# Substitutions in a minibinder against Cgi121

Target, the KEOPS complex subunit Cgi121 from Halobacteria: MTDDRSTNGATGDTAYPTPHLLAGDLAIDDLDAFLGTVRTIREETNAVIQVVDARYVVSRTHLDRAVARAERAIDRDAAVASDPAVEVLLYAAGRRQIDEALGMGVEEGSMPAIAIVYPSSPTRGDEDDRQNETARRGTTPPRETTPEAVSAALERLEERFDDATRHSPGERTAVESWLEDVTDPGRIRSFHDVTETELAATSGTLRDLIEERVALLDVEK

Starting design, a 94-residue minibinder: SSIFSLFDELVGYSVSVHRRLFKLLQEFAKKYLEPEAQKEIDELIDEWERNPDNTKNIFHRQAKVFYYMLKPEEYKLLKKKLKDFVEEVKRENQ

In silico complex, binder last:
Amino acid sequence: MTDDRSTNGATGDTAYPTPHLLAGDLAIDDLDAFLGTVRTIREETNAVIQVVDARYVVSRTHLDRAVARAERAIDRDAAVASDPAVEVLLYAAGRRQIDEALGMGVEEGSMPAIAIVYPSSPTRGDEDDRQNETARRGTTPPRETTPEAVSAALERLEERFDDATRHSPGERTAVESWLEDVTDPGRIRSFHDVTETELAATSGTLRDLIEERVALLDVEK
Amino acid sequence: SSIFSLFDELVGYSVSVHRRLFKLLQEFAKKYLEPEAQKEIDELIDEWERNPDNTKNIFHRQAKVFYYMLKPEEYKLLKKKLKDFVEEVKRENQ
């Protein structure tokens, strides 16, 4: 059996999932009801789901890296939150405080939004311990995930969006074209406390700075 | 009603009512929230003590922490406790 990773080259520098993204316009009349719906979808599909305000998103890499870093923090027992979806939000926001990170989450009203969806960590296929739960279950326990579970989650989430487009793992061009229309650099600078001095000192763009902050969050403990 | 609307109903009440609410929230957070989220609820109360005029903003931020950090059954329990508290406060002010 040939090693597909050597021929494909995809995700060669990460062991963590790359999410599906659902991008579109979202109108929320009742935040409690909306979040309750998301929780129900998560419970019924065994997927990790986090929904963010797209105006704060700088790139596909921004979210891919947030997922990878959140899952890494959970694996290392270094996570602030045991729910992977909350940890993803912390990393996407570059914040260790939950209250601060929630500024990037969805709110009542209308906004362009992205739902971040990926399979829950693989459940052990061990038949002896299949029903056994861990002593410290703060989030959905690891369970088997399938492409069908993620597809089911996406179908149900689409019902809440006005004009949603699915973006497969690794797809970049379409979602970044859409982000060019909806990203709000002034809002991003304000949210991340990016000063003109700091931005001027970087050799890259605001996008590069935000992506780097996500990558470095847990070293700033 | 959502916990956001329940918090909103209490914004216009006295500082004494707000302190009673915060005690209820701290006791609930201690029992059900992970330590980092507990600290954040407490820090929001501390911020409120420094500026009680910011009550609506503080309530909204606390509500969001509970929304994201509680399991579904715990959230339902919080909503029930908040409904009971709102009813108690309304009876006291008739």

The site on the target included two helical patches, one with Leu31, Asp32, Leu35 and Arg39, the other with Ile98, Asp99 and Leu102. Helical Val86 and loop residues such as Val80, Ser82, Gln97 and Glu107 also formed part of it. The binder faced this surface mainly with helices 3 and 4. All structures were computed rather than measured, so every binding effect is a prediction.

Each trial made one substitution in the incumbent, the best binder design up to that point, and was compared with it. A substitution was carried forward only where stated.

1. With p.Arg61Asp, the design was predicted to bind far worse. In binder helix 4, Arg61 had rested against target Asp99 and formed a salt bridge with it. The variant could not be placed reliably on the target, probably because an attractive pair had become two repelling carboxylates.

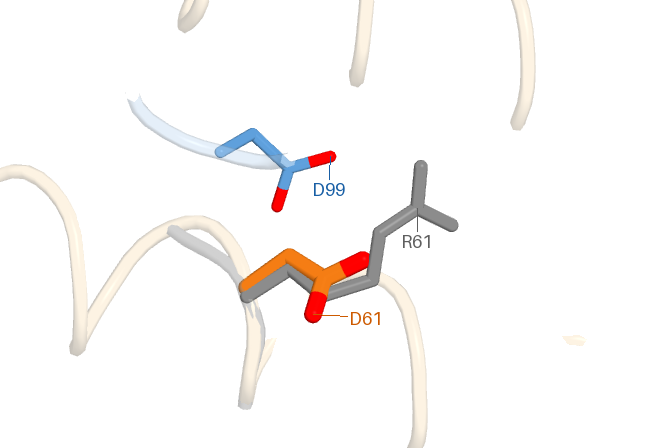
The p.Arg61Asp variant laid onto the earlier pose near target Asp99, with the old side chain gray, the new one orange and the target residue blue. Only one of the repeated predictions is pictured each time, with dashes for its possible hydrogen bonds; the text goes by what most predictions agree on, which may be fewer bonds.

2. After p.Glu36Asp, predicted binding was essentially unchanged. Glu36 in binder helix 3 had lain against target Val80, which the shorter aspartate only grazed. That contact apparently contributed little, and the incumbent stayed.

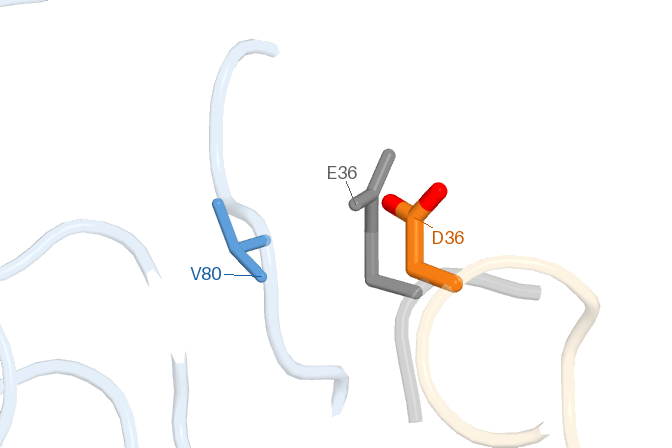
The p.Glu36Asp substitution beside target Val80.

3. The p.Tyr68Lys variant was expected to be a much weaker binder. Tyr68 in binder helix 4 had packed against target Leu35 and Leu102. No dependable complex emerged with lysine, whose flexible, charged side chain was presumably a poor replacement for an aromatic ring among leucines.

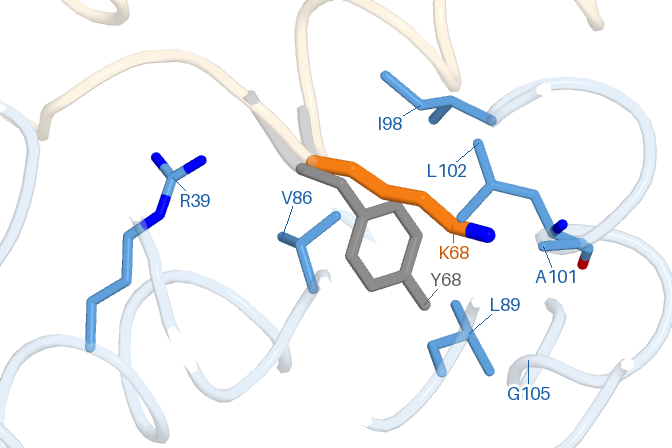
The p.Tyr68Lys variant laid onto the earlier pose, with target residues including Val86, Ile98 and Leu102.

4. With p.Tyr68Asn, the modelled interaction got far weaker. A small, neutral amide replaced the binder ring that had covered target Leu35 and Leu102, and the binding orientation became uncertain. Together with the lysine result, this suggested that the position needed nonpolar bulk and that avoiding charge was not enough.

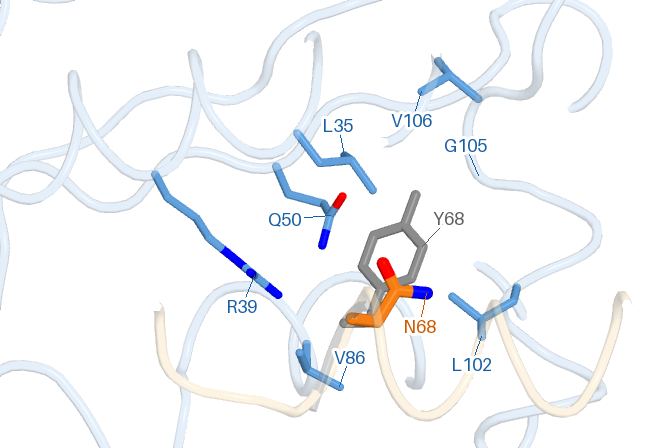
The p.Tyr68Asn variant laid onto the earlier pose, with target residues including Leu35, Gln50 and Leu102.

5. Predicted binding was reduced by p.Leu44Lys. Leu44 in binder helix 3 had leaned on target Asp99. Although lysine might have paired with that acid, the variant had no well-defined placement. One possible cause was repulsion from binder Arg61, which already engaged the same aspartate.

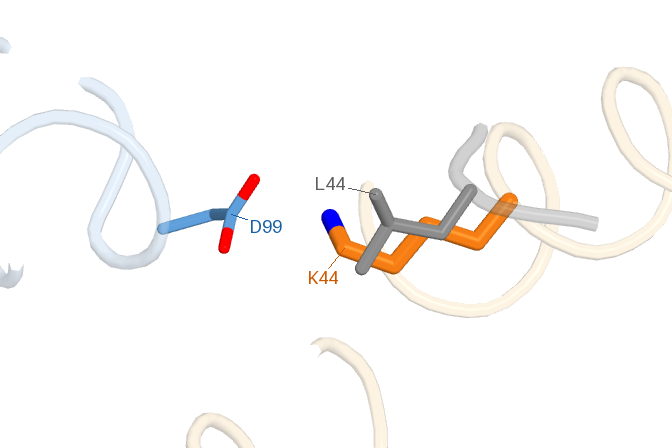
The p.Leu44Lys substitution beside target Asp99.

6. The p.Met69Gln design was predicted to bind much worse. At the end of binder helix 4, Met69 had nestled against target Ala81, Val86 and Ile98. Glutamine, similar in length but polar, left the complex unresolved, plausibly because burying an amide against these nonpolar groups was costly.

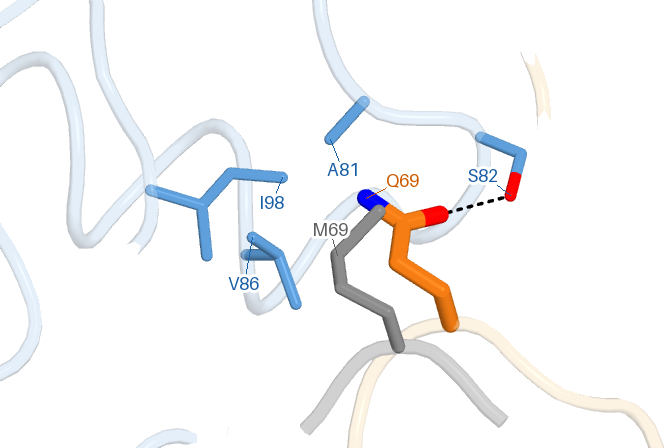
The p.Met69Gln substitution among target Ala81, Ser82, Val86 and Ile98.

7. With p.Tyr75Arg, predicted binding was sharply reduced. Tyr75 in binder helix 5 had both touched and hydrogen-bonded to target Asp32. Arginine offered a complementary charge but gave no trustworthy arrangement, suggesting that the ring's shape or the placement of its hydroxyl mattered more.

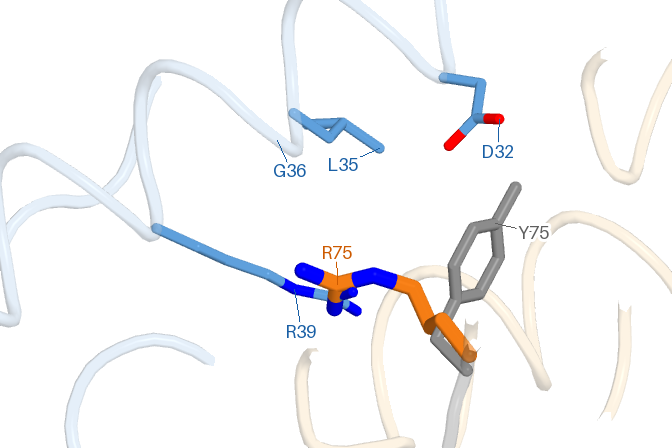
The p.Tyr75Arg variant laid onto the earlier pose near target Asp32, Leu35, Gly36 and Arg39.

8. The p.Glu40Asp variant was expected to be a much stronger binder and became the incumbent. Glu40 in binder helix 3 had packed against target Gln97 and Ile98 and hydrogen-bonded to the target backbone at Ile98 and Asp99. Aspartate kept those bonds, added one to target Gln97, and lay against target Gln97 and Asp99. Elsewhere, binder Ser2 gained a hydrogen bond to target Asp32, while binder Lys39 and Lys64 met target Gln97 and Leu31, respectively. The shorter side chain may have let the binder settle closer while still satisfying the backbone amides.

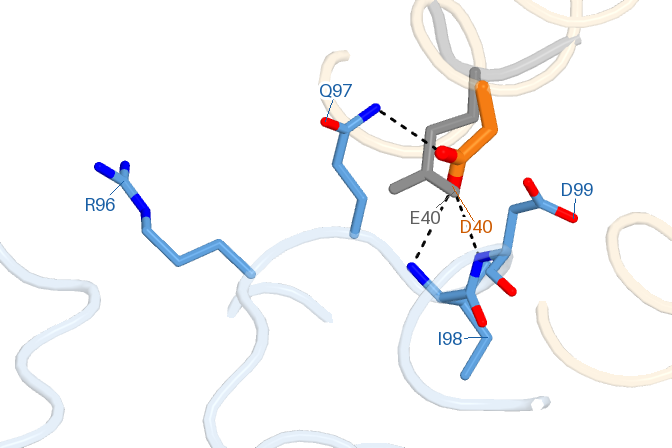
The p.Glu40Asp substitution with target Arg96, Gln97, Ile98 and Asp99.

9. Predicted binding was improved by p.Glu36Gln, which was carried forward. Binder Gln36 retained the contact with target Val80 and also reached target Ile98. Binder Glu34 gained hydrogen bonds to target Ser82, and binder Asp40 gained packing against target Ile98. The recently acquired Ser2 hydrogen bond was lost from the binder, as were its Lys39 contact and Asp40 hydrogen bond with target Gln97. Since shortening the acid had made little difference, removing its charge beside nonpolar residues was the likely benefit.

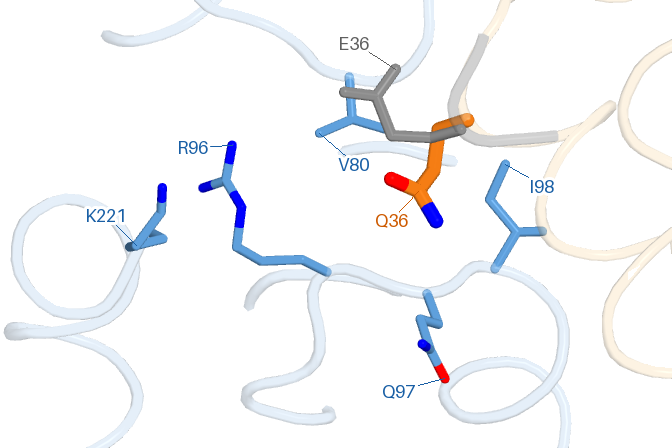
The p.Glu36Gln substitution with target residues including Val80, Gln97 and Ile98.

10. With p.Val65Lys, the modelled interaction became much weaker. Val65 in binder helix 4 had sat against target Asp99, and the variant could not be positioned with any certainty. Despite the nearby acid, there was probably too little room for a long, charged side chain.

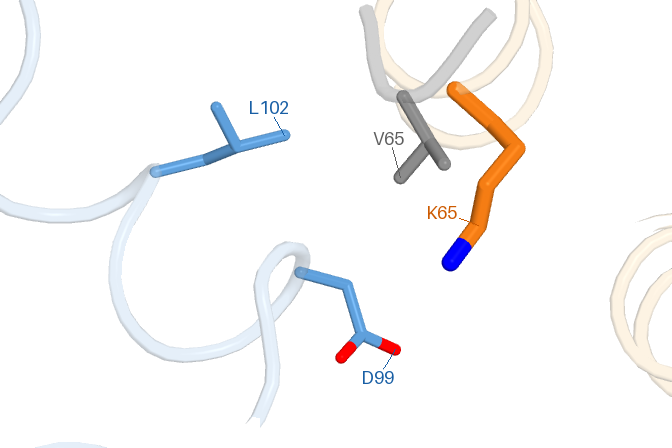
The p.Val65Lys substitution near target Asp99 and Leu102.

11. The p.Tyr67Arg design was predicted to bind better and became the incumbent. Tyr67 in binder helix 4 had packed against target Leu35 and Arg39, hydrogen-bonding to the backbone of target Gly36 and, through its own backbone, to target Arg39. Arginine kept the Leu35 contact and engaged target Asp32 through packing, a salt bridge and a bond to its backbone. Target Arg39 now bonded to the backbone of binder Leu70 and touched binder Pro72. These gains apparently outweighed placing a like charge near target Arg39 and losing the contact between binder Tyr68 and target Val86.

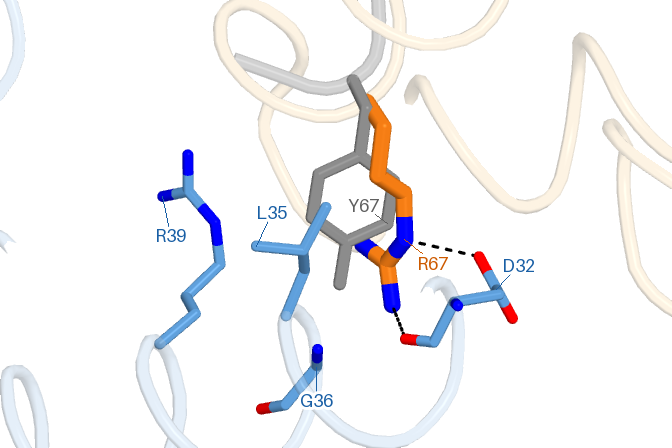
The p.Tyr67Arg substitution with target Asp32, Leu35, Gly36 and Arg39.

12. After p.Phe4Tyr, predicted binding was greatly reduced. In binder helix 1, either ring lay against target Leu31 and Asp32. Binder Tyr75 gained packing with target Asp32, while binder Asp40 lost it with target Asp99. These small shifts did not explain so large an effect, though partly burying an unpaired hydroxyl could have contributed.

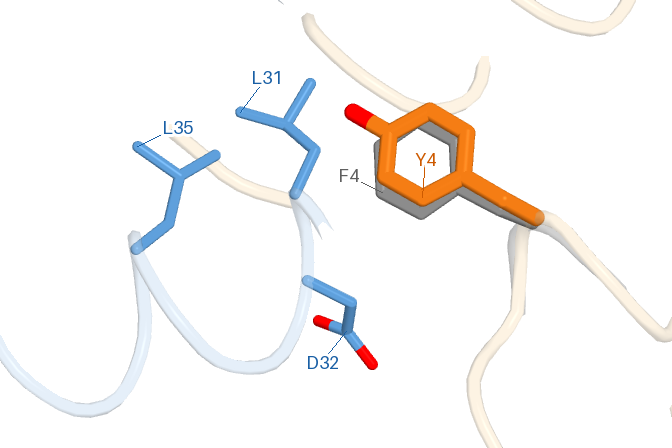
The p.Phe4Tyr substitution near target Leu31, Asp32 and Leu35.

13. The p.Lys64Arg variant was expected to be a far weaker binder. Lys64 in binder helix 4 had packed against target Leu31 and Leu102, hydrogen-bonded to the target backbone at Leu102 and Val106, and formed a salt bridge with target Glu107. Arginine only brushed target Leu102 and Glu107. Binder Ser2 and Phe4 also lost their contacts, although binder Arg67 and Tyr68 gained some. The broad guanidinium group presumably could not fit where lysine's compact tip had sat.

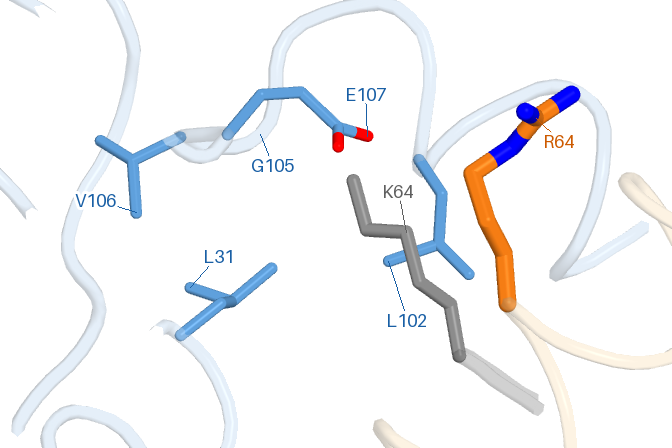
The p.Lys64Arg substitution among target Leu31, Leu102, Gly105, Val106 and Glu107.

14. With p.Asp40Val, the design was predicted to bind worse. Valine still touched target Gln97, Ile98 and Asp99, but could not make aspartate's hydrogen bonds to the target backbone. Binder Glu43 also lost its bond to target Gln97. New nonpolar contacts from binder Val65 and Tyr68 seemingly did not make up the difference.

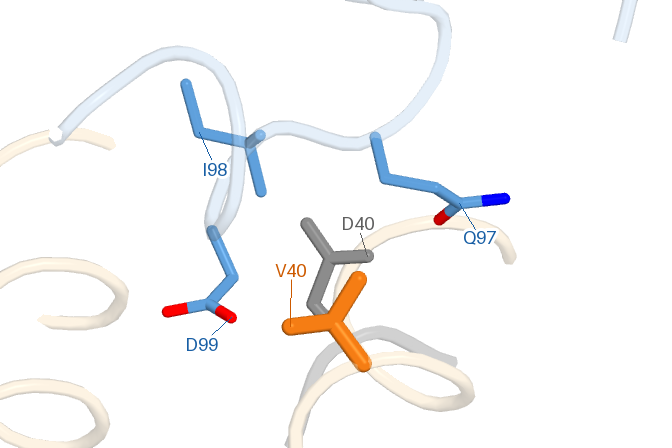
The p.Asp40Val substitution beside target Gln97, Ile98 and Asp99.

15. The modelled interaction stayed about the same with p.Leu44Ile, which was not retained. Both isomers rested against target Asp99. Given the earlier lysine result, this binder position seemed to prefer a nonpolar side chain, with little regard for its branching.

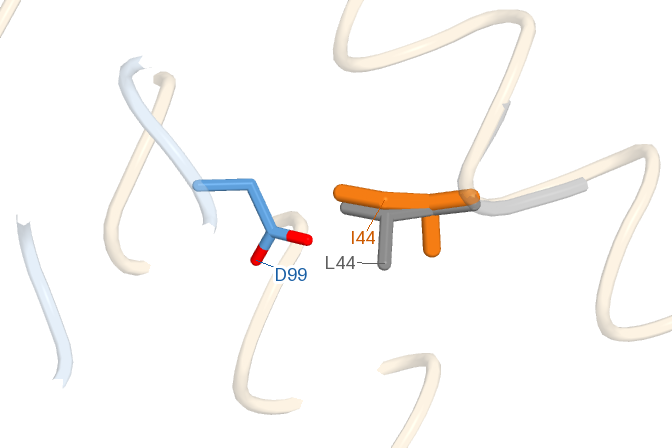
The p.Leu44Ile substitution next to target Asp99.

16. Predicted binding was effectively unchanged by p.Glu43Leu, and the incumbent stood. Glu43 in binder helix 3 had hydrogen-bonded to target Gln97, which leucine scarcely reached. The bond was probably worth little, as is common where water can supply alternative partners.

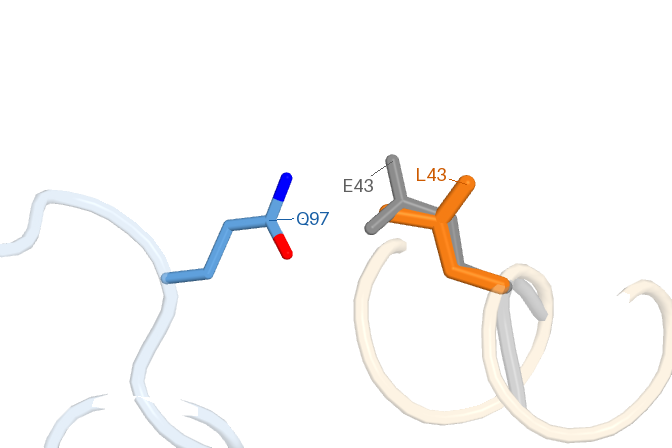
The p.Glu43Leu substitution beside target Gln97.

17. The p.Ser2Asn variant was predicted to bind about as well as the incumbent, which stayed. In the binder's N-terminal loop, either small polar residue touched target Asp32, consistent with a tolerant position.

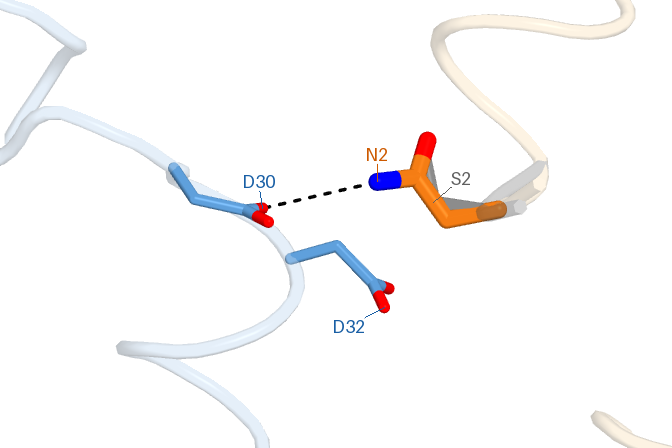
The p.Ser2Asn substitution near target Asp30 and Asp32.

18. With p.Leu70Glu, the modelled interaction got far weaker. Leu70, in the loop after binder helix 4, had hydrogen-bonded to target Arg39 through its backbone, and the variant had no reliable docking geometry. Glutamate could offer the same backbone group, so that contact did not explain the result. Leucine may have supported the binder's fold, or the new charge may have been repelled by target Asp83.

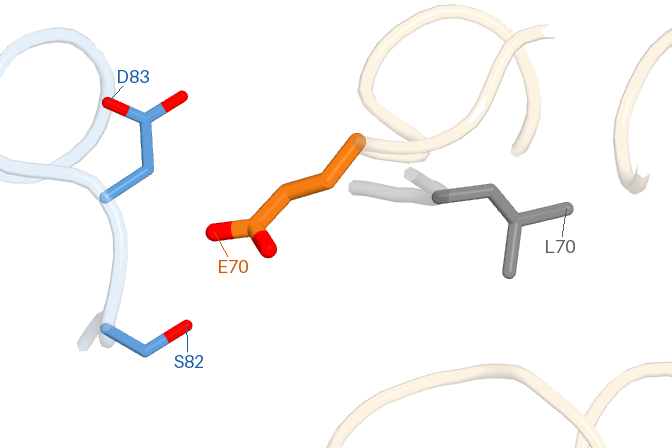
The p.Leu70Glu substitution with target Ser82 and Asp83.

The best design overall carried p.Glu36Gln + p.Glu40Asp + p.Tyr67Arg. It was predicted to bind far better than the starting design, and its interface was modelled with confidence.

Final sequence: SSIFSLFDELVGYSVSVHRRLFKLLQEFAKKYLEPQAQKDIDELIDEWERNPDNTKNIFHRQAKVFRYMLKPEEYKLLKKKLKDFVEEVKRENQ

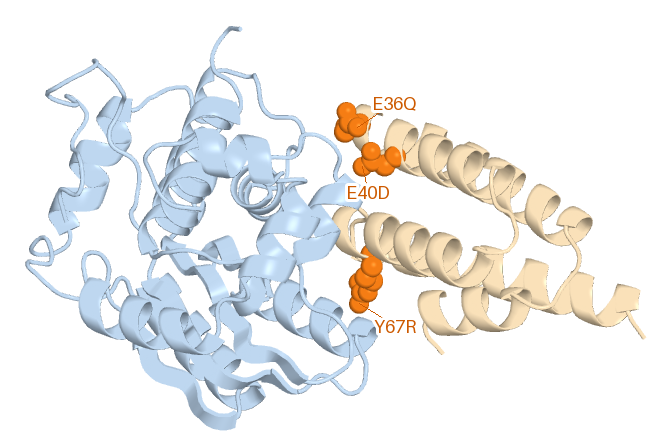
The whole final complex, with the target pale blue, the binder pale orange and the side chains changed by p.Glu36Gln + p.Glu40Asp + p.Tyr67Arg as orange spheres.

The predictions favored an interface centred on binder helix 4. Tyr68 and Met69 supplied nonpolar bulk for target Leu35, Val86, Ile98 and Leu102, alongside the binder's compact Val65. Around them, binder Arg61, Lys64 and Arg67 paired with target Asp99, Glu107 and Asp32, respectively. On binder helix 3, they favored a short carboxylate at position 40 to bond with the target backbone, a neutral amide at 36, and leucine or isoleucine at 44. Binder Phe4, Leu70 and Tyr75 were best kept, while positions 2 and 43 tolerated the replacements tried.

The predictions argued against polar replacements at binder positions 68 and 69, acids at 61 and 70, and adding a positive charge merely because a target acid lay nearby, as at 44, 65 and 75. Even conservative substitutions were costly at binder Phe4 and Lys64, where the exact side chain appeared to matter more than its chemical class.